# Tuning a nanobody against ClpS

The site on ClpS, the bacterial ATP-dependent Clp protease adapter protein, posed a problem of mixed chemistry. Its helices set hydrophobic side chains right beside glutamates and amides, so a binder had to cover the former while leaving the latter either water or a hydrogen-bond partner. Every structure and every shift in binding described here was computed, and none was measured.

Target sequence: MTKQNIISIDGEKQIDTVKKKVEPPPMYKVMLNNDDYTPMEFVIEVLVTYFNINPEKANQLMLTVHTQGRAVCGIFTAEIAETKVMQVNQHSRKYQHPLMCTMEPAQ

Starting nanobody: QWQLVESGGGLVQAGGSLRLSCTASGFTFSSYMMGWYRQTAGNEREWVAFIISPDSIIYADSVKGRFTISRDNAKNTVYLQMNSLKPEDTAVYYCAALHITRSGTSWGQGTPVTVSS

The two are predicted to dock like this:
Amino acid sequence: MTKQNIISIDGEKQIDTVKKKVEPPPMYKVMLNNDDYTPMEFVIEVLVTYFNINPEKANQLMLTVHTQGRAVCGIFTAEIAETKVMQVNQHSRKYQHPLMCTMEPAQ
Amino acid sequence: QWQLVESGGGLVQAGGSLRLSCTASGFTFSSYMMGWYRQTAGNEREWVAFIISPDSIIYADSVKGRFTISRDNAKNTVYLQMNSLKPEDTAVYYCAALHITRSGTSWGQGTPVTVSS
Repeated sequence: MTKQNIISIDGEKQIDTVKKKVEPPPMYKVMLNNDDYTPMEFVIEVLVTYFNINPEKANQLMLTVHTQGRAVCGIFTAEIAETKVMQVNQHSRKYQHPLMCTMEPAQ
Repeated sequence: QWQLVESGGGLVQAGGSLRLSCTASGFTFSSYMMGWYRQTAGNEREWVAFIISPDSIIYADSVKGRFTISRDNAKNTVYLQMNSLKPEDTAVYYCAALHITRSGTSWGQGTPVTVSS
């Protein structure tokens, strides 16, 4: 098993009871990516609704996506991150916006 | 120049209702995201309800189904109807106006709400 920057809770291998560690599950950054067509208000709605981000911070984070090209919206276990990505992208397409939500290892 | 004035706070029994109002002056009301935050002593302000756009209203999970936000652009006023109040809703309630491109927030003075058990 290779060592990772991501903490995991799978309990794979290693040490007896005193030194036995349950590694945290691998964590993933969930990202929003800028485009030229998605309204800024829609991005704010997504951040509040799916990531439970305070509207004031959501506005600031939306501006980061706009100016920096992308931003981290949260860090989750793989299953939760996959669910967030799916929900955001489905919601975006429902309203005919090209907004892309992606995930990557947190490292 | 800019003013947000809240009203309607007070003391109410658990299970009761209050309606908060926030009237804006000195700017074009319809051009801002309007909403409500609340704050208990020693804690950060937490958001409660927001009108992001005419078609997008959001609520904090703790108030969904109990609180309703609305706005009347002709009166430059935003309302928060608070039903089924709980002692946990006790806080100072602040009206907020957010401008999307300027990242700044304008705040009202706050209106205290106390919910007794």

Residues are numbered sequentially along each chain, not by an antibody scheme. At the start, the binder's framework residues Trp47, Phe50 and Ile58 covered target Val48 and Pro55, while its Tyr37 hydrogen-bonded to target Asn54 and the backbone of Glu56. Among the binder's loops, Met33 in CDR1 and Ile52 in CDR2 met target Ile44, and CDR3 reached target Met40, Glu41, Pro55, Glu56 and Asn59. Each mutant was made from the baseline, the best design up to that point, and compared with it.

1. Introduced into the starting binder, Phe50→Trp was a large setback for predicted binding. This framework phenylalanine had rested against target Pro55, whereas the mutant could not be placed reliably on the target. The larger indole may not have fitted, though there were no new contacts to confirm this. Phe50 stayed.

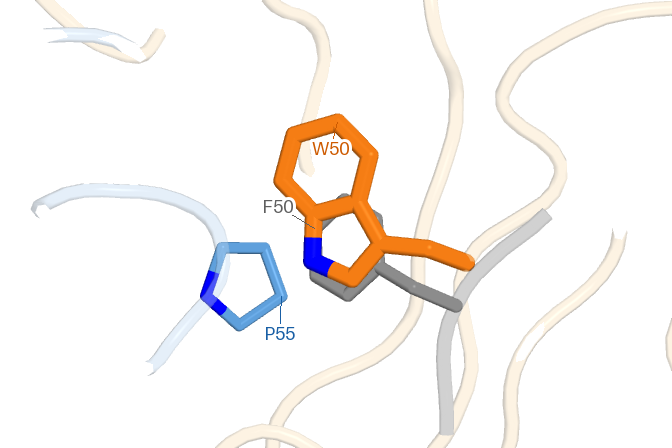
Phe50→Trp beside target Pro55, with the old side chain in gray, the new one in orange and the target residue in blue. In every panel, a dashed line is a polar contact in that particular model; the text follows the consensus of the predictions, so the two can differ.

2. With Arg102→Thr, the binder was predicted to hold the target more firmly. The CDR3 arginine had found no lasting partner. Threonine only grazed target Leu63, but the binder's neighbouring Ser103 now lay against target Gln60. Removing a long, charged, unengaged side chain may have let the loop settle. This mutant became the baseline.

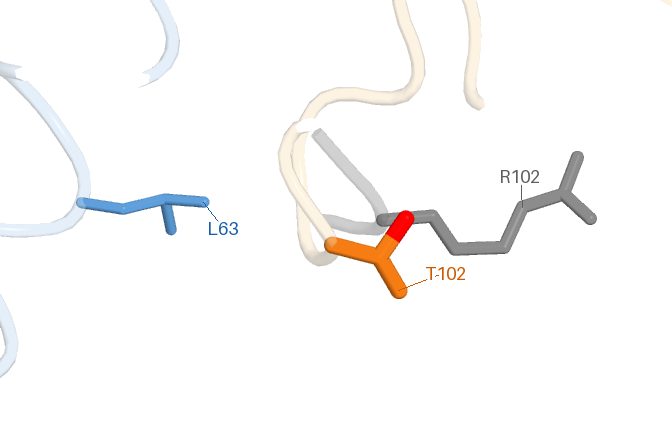
Arg102→Thr, shown with target Leu63.

3. With Ile58→Glu, modelled binding weakened sharply. The framework isoleucine had made a hydrophobic contact with target Val48, and the mutant gave no dependable complex. A carboxylate is costly to strip of water, and a valine offers it nothing in return, which probably accounted for the loss. The change was dropped.

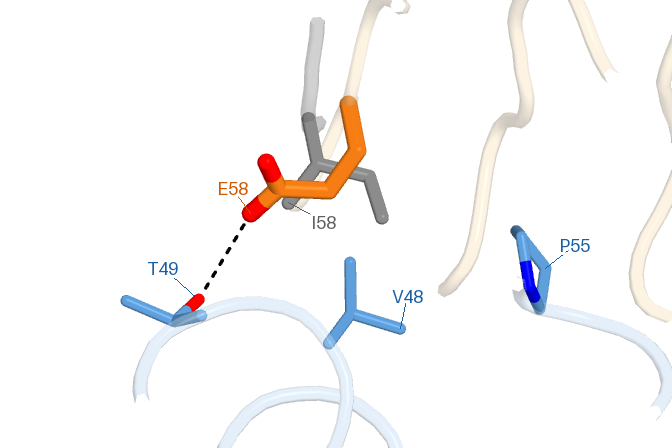
Ile58→Glu, shown with target Val48, Thr49 and Pro55.

4. The Leu98→Tyr mutant showed a large loss in computed affinity and was set aside. Leu98, in CDR3, had sat against target Pro55 and Glu56; with tyrosine, no clear binding arrangement emerged. Tyrosine adds both a rigid ring and a polar hydroxyl, and this mutant alone could not distinguish their effects.

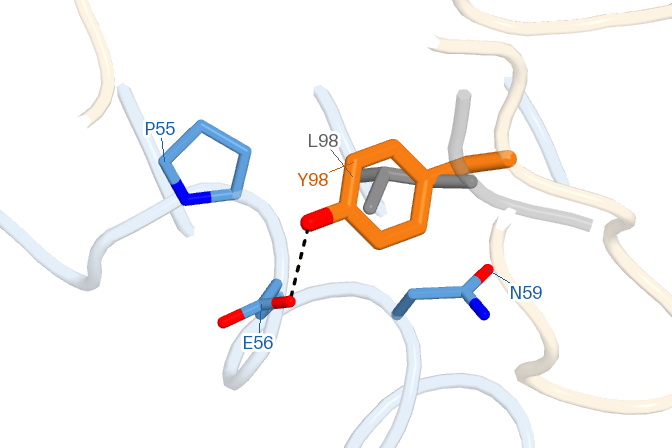
Leu98→Tyr near target Pro55, Glu56 and Asn59.

5. Built from the baseline, the Thr102→Phe mutant was predicted to be the weaker binder. Threonine had brushed target Leu63, and the much larger ring merely brushed Leu63 and Asn59, while binder Ser103 lost its contact with target Gln60. The extra hydrophobic surface apparently disturbed the loop without finding anywhere to bury itself. Thr102 was kept.

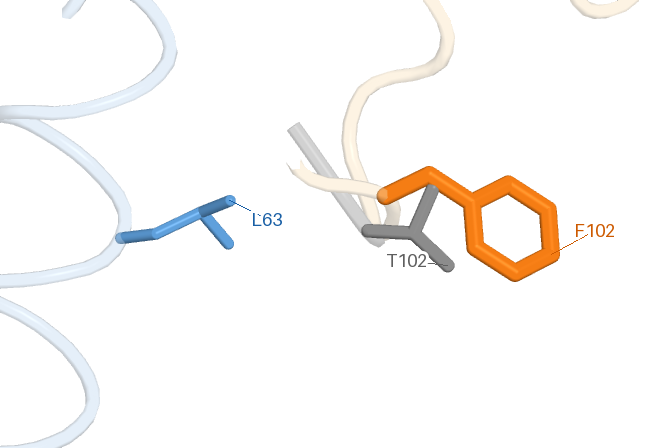
Thr102→Phe, shown with target Leu63.

6. The modelled interface of Ile58→Leu/Leu98→Phe/Thr102→Val was far worse than that of the baseline. The original residues had touched target Val48, the Pro55 and Glu56 pair, and, faintly, Leu63. Although all three replacements were hydrophobic, the mutant had no trustworthy placement. The fault could not be assigned to any one change, and none was kept.

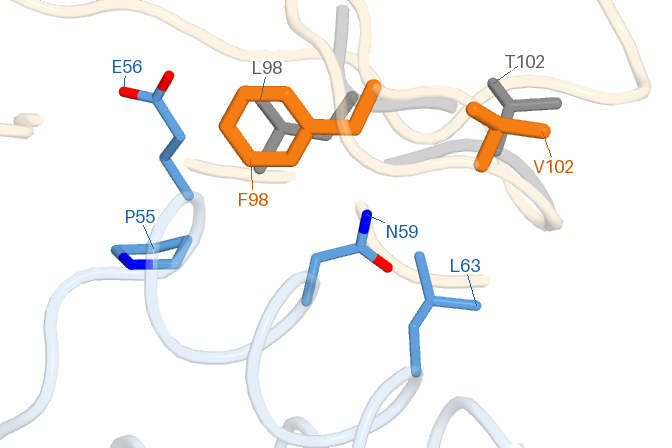
Leu98→Phe and Thr102→Val with target Pro55, Glu56, Asn59 and Leu63.

7. Introduced together, Met33→His/Phe50→Trp/Ile52→Lys were a severe setback for predicted binding. Nonpolar side chains that had covered target Ile44, Pro55 and their neighbours were all replaced, and the complex became uncertain. Phe50→Trp had been damaging alone and may have sufficed here, so little could be learned about the histidine or lysine. The baseline stood.

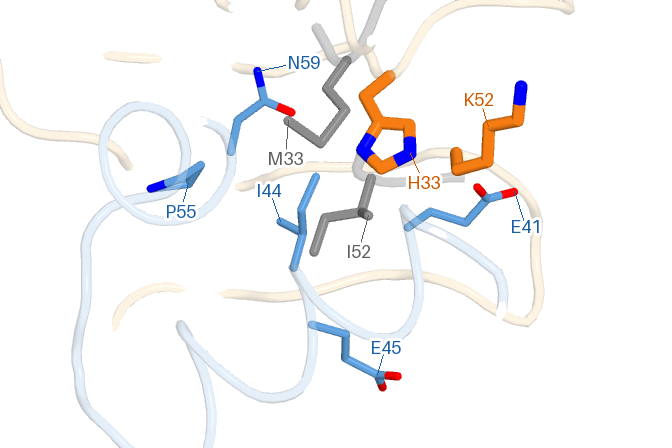
Met33→His and Ile52→Lys with target Glu41, Ile44, Glu45, Pro55 and Asn59.

8. With Ile58→Tyr, the binder was expected to hold the target far less firmly. Isoleucine had fitted against target Val48, but tyrosine yielded no convincing bound structure. Taken with the glutamate result, this suggested that the spot suited a compact, nonpolar side chain. Ile58 remained.

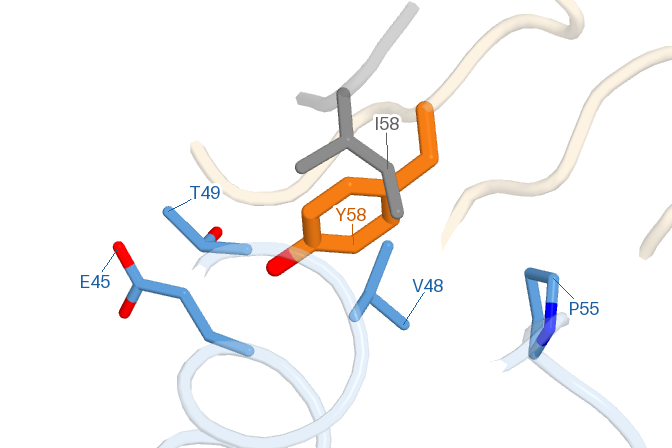
Ile58→Tyr near target Glu45, Val48, Thr49 and Pro55.

9. With Ser103→Gly, predicted binding improved. Serine had leaned on target Gln60, whereas glycine formed a hydrogen bond to that residue through its backbone. Glycine can adopt backbone angles that are strained for other residues, and this freedom may have let CDR3 turn toward the glutamine. Gly103 joined Thr102 in the baseline.

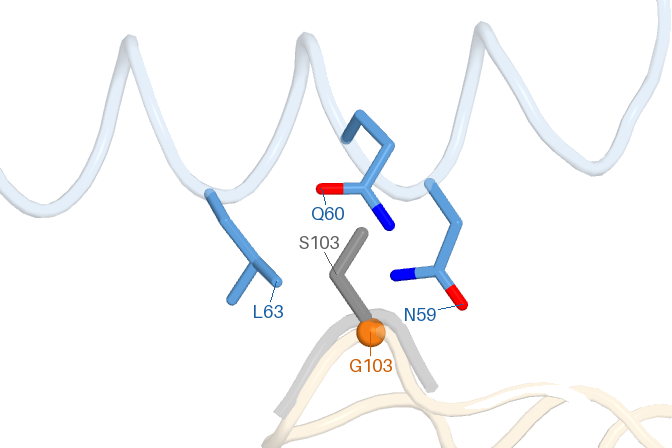
Ser103→Gly, shown with target Asn59, Gln60 and Leu63.

10. The Met33→Tyr mutant suffered a large loss in computed affinity, leaving the baseline unchanged. Like methionine, tyrosine lay against target Ile44 and Asn59. Elsewhere, binder Leu98 gained target Asn59, but Ile52 parted from target Glu45 and Ile100 from target Met40 and Glu41. The rigid ring may have fitted poorly among the binder residues then surrounding it.

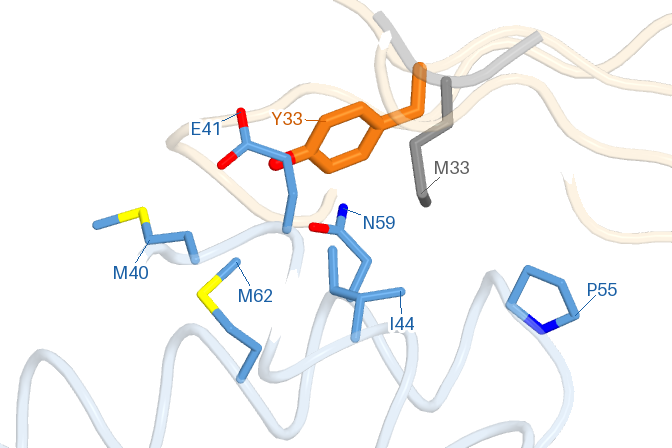
Met33→Tyr among target Met40, Glu41, Ile44, Pro55, Asn59 and Met62.

11. The Ile100→Leu mutant was predicted to be neither clearly stronger nor weaker than the baseline, and was not adopted. In CDR3, isoleucine had touched target Met40, Glu41 and Ile44; leucine reached only Glu41. Target Asn59 traded binder Met33 for Leu98, and binder Trp47 left target Asn54. The lost contacts seemed either to be worth little or to be offset.

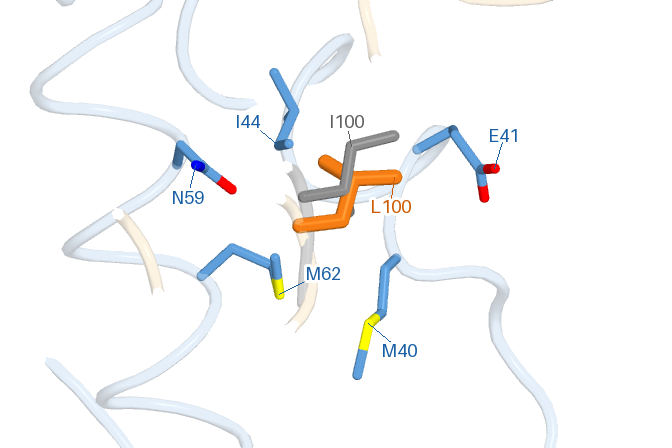
Ile100→Leu near target Met40, Glu41 and Ile44.

12. For Met33→Trp/Leu98→His/Gly103→Tyr, the computed interface was much poorer than the baseline's. The old residues had supplied packing on target Ile44, Pro55, Glu56 and Asn59 and the backbone bond to Gln60. With rings at all three positions, no reliable complex was found. Crowding was plausible, but no single change could be blamed, and all were discarded.

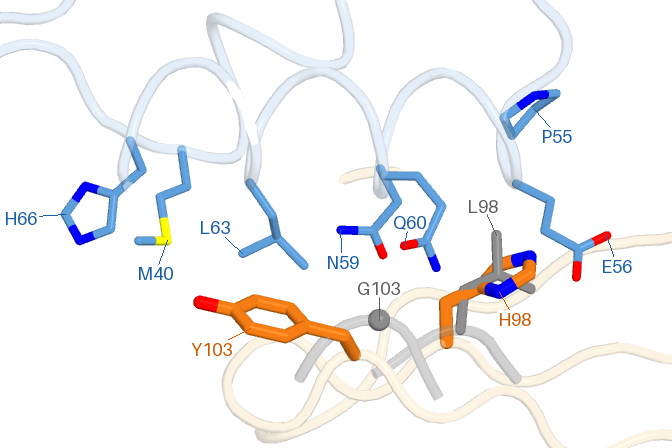
Leu98→His and Gly103→Tyr, overlaid on the baseline's pose, with target Pro55, Glu56, Asn59, Gln60 and Leu63.

13. Introduced into the baseline, Phe50→Tyr was a major setback for modelled binding. The ring still met target Pro55, and binder Ile58 and Leu98 gained Pro55 and Asn59 respectively. However, binder Tyr37 lost its bond to the target Glu56 backbone, Leu98 left Pro55, and Met33 left Asn59. One added hydroxyl seemed enough to unsettle this cluster, so Phe50 was retained.

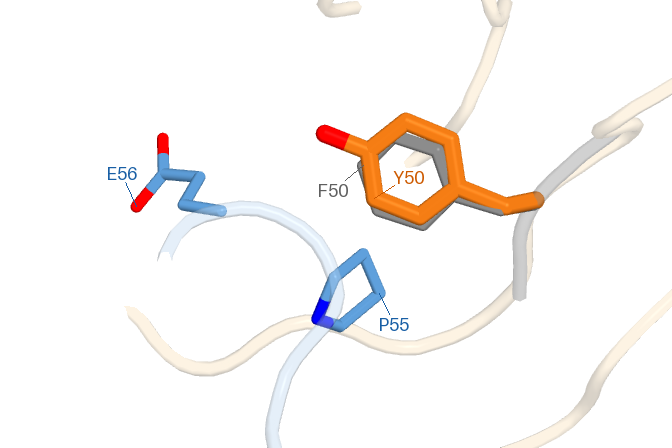
Phe50→Tyr beside target Pro55 and Glu56.

14. With Leu98→Phe/Ile100→Phe/Thr105→Ser, the binder was predicted to hold the target about as firmly, and the baseline stayed. Phe98 preserved the contacts with target Pro55 and Glu56, while Phe100 kept Glu41 and Ile44 but not Met40. Ser105 lacked threonine's hydrogen bond to target Glu56, and binder Ser56 lost its bond to target Glu45. A ring was thus tolerated at position 98 in this company, hinting that tyrosine's hydroxyl had contributed to the earlier loss.

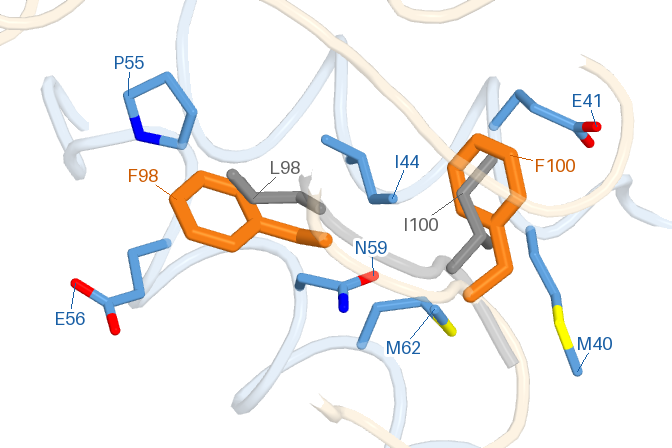
Leu98→Phe and Ile100→Phe with target Met40, Glu41, Ile44, Pro55 and Glu56.

15. With Ile100→Asp, predicted binding weakened greatly. Packing against target Met40, Glu41 and Ile44 gave way to a negative charge close to Glu41, making repulsion a likely cause. Binder Met33 and Ile52 also lost target Asn59 and Glu45 respectively, although Leu98 picked up Asn59. The change was rejected.

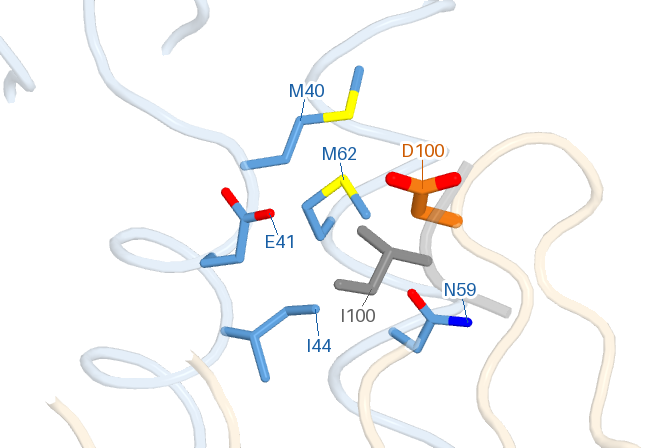
Ile100→Asp, shown with target Met40, Glu41 and Ile44.

16. The Ile100→Arg mutant showed a loss in computed affinity. Arginine formed a salt bridge with target Glu41, and binder Leu98 gained target Asn59, but isoleucine's packing was gone. Charged groups must shed water to pair, and this bridge probably did not repay that cost. Ile100 stayed.

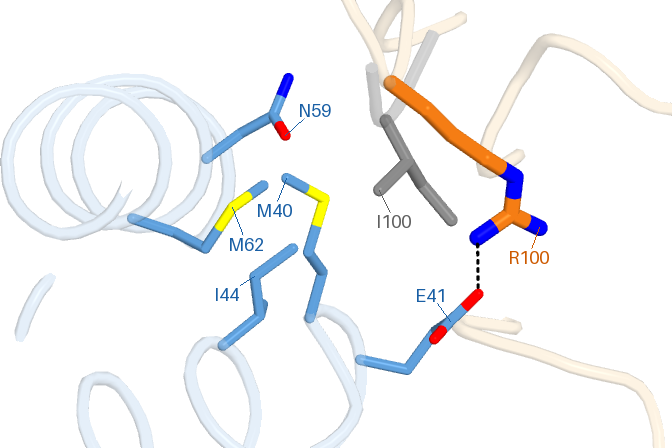
Ile100→Arg among target Met40, Glu41, Ile44, Asn59 and Met62.

17. Built from the same baseline, Phe50→Leu/Ile100→Leu/Thr105→Val was the weaker binder in the prediction and was not kept. Leu50 still touched target Pro55, Leu100 reached only Glu41, and Val105 rested on Glu56 without the hydroxyl needed to bond to it. Since Ile100→Leu alone had been roughly neutral, suspicion fell on the other two changes, whose effects could not be separated.

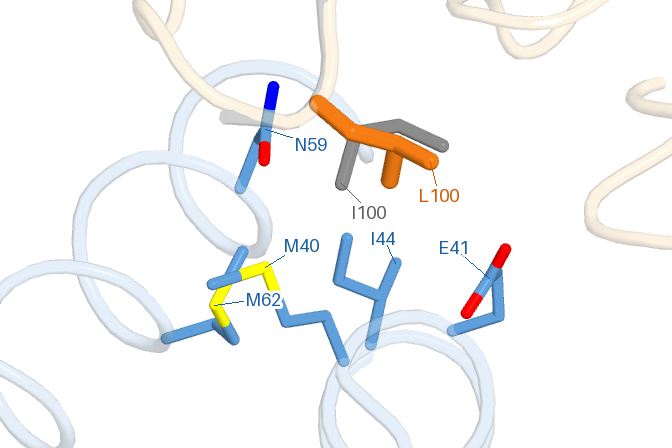
Ile100→Leu with target Met40, Glu41, Ile44, Asn59 and Met62.

18. The modelled interface of Met33→Tyr/Ile52→Leu/His99→Ser was better than the baseline's, and all three changes were kept. Tyr33 added target Glu41 to methionine's Ile44 and Asn59, while Leu52 kept Glu41 and exchanged Glu45 for Ile44. In CDR3, His99 had by then only skimmed target Asn59; Ser99 bonded to it through its backbone, and Leu98 also reached it. Tyrosine had been very costly alone, so its companions may have made room for it. Binder Ile100 again lost target Met40 and Glu41, so those losses by themselves did not explain the earlier result.

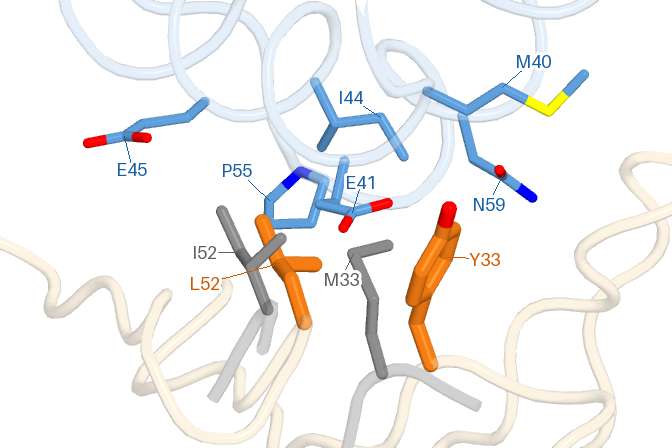
Met33→Tyr and Ile52→Leu with target Glu41, Ile44, Glu45 and Asn59.

That mutant was the best design overall. It carried Met33→Tyr/Ile52→Leu/His99→Ser/Arg102→Thr/Ser103→Gly and was predicted to bind far better than the starting nanobody, with a confidently modelled interface.

Final nanobody: QWQLVESGGGLVQAGGSLRLSCTASGFTFSSYYMGWYRQTAGNEREWVAFILSPDSIIYADSVKGRFTISRDNAKNTVYLQMNSLKPEDTAVYYCAALSITTGGTSWGQGTPVTVSS

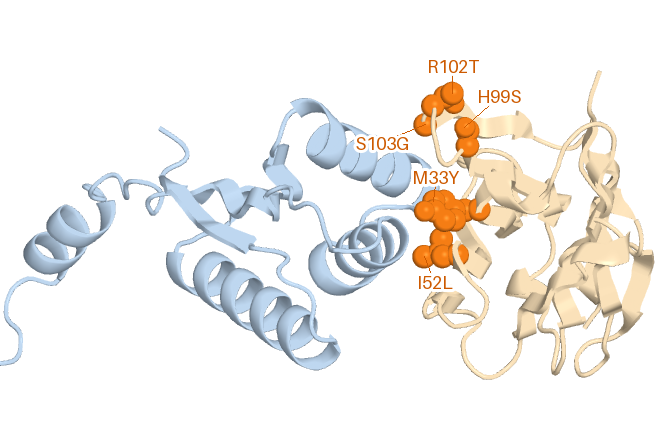
The whole final complex, with the target in pale blue, the binder in pale orange and the side chains that differ from the start as orange spheres.

The predictions favored a closely fitted hydrophobic patch over target Val48 and Pro55, formed by binder Trp47, Phe50, Ile58 and Leu98. Phenylalanine suited position 50 and isoleucine position 58, while position 98 took leucine or, in one combination, phenylalanine. Over target Glu41 and Ile44, they favored Tyr33 when it came with Leu52 and Ser99, and a hydrophobic residue at position 100. Hydrogen bonds completed the interface, running from binder Tyr37 to target Asn54 and Glu56, from Thr105 to Glu56, and from the backbones of Ser99 and Gly103 to Asn59 and Gln60. Small residues did best at binder positions 102 and 103.

The predictions argued against tryptophan at binder position 50, tyrosine at 50, 58 or 98, a negative charge at 58, phenylalanine at 102, and tyrosine at 33 on its own. They also disfavored either charge at position 100, even one that paired with the target's glutamate.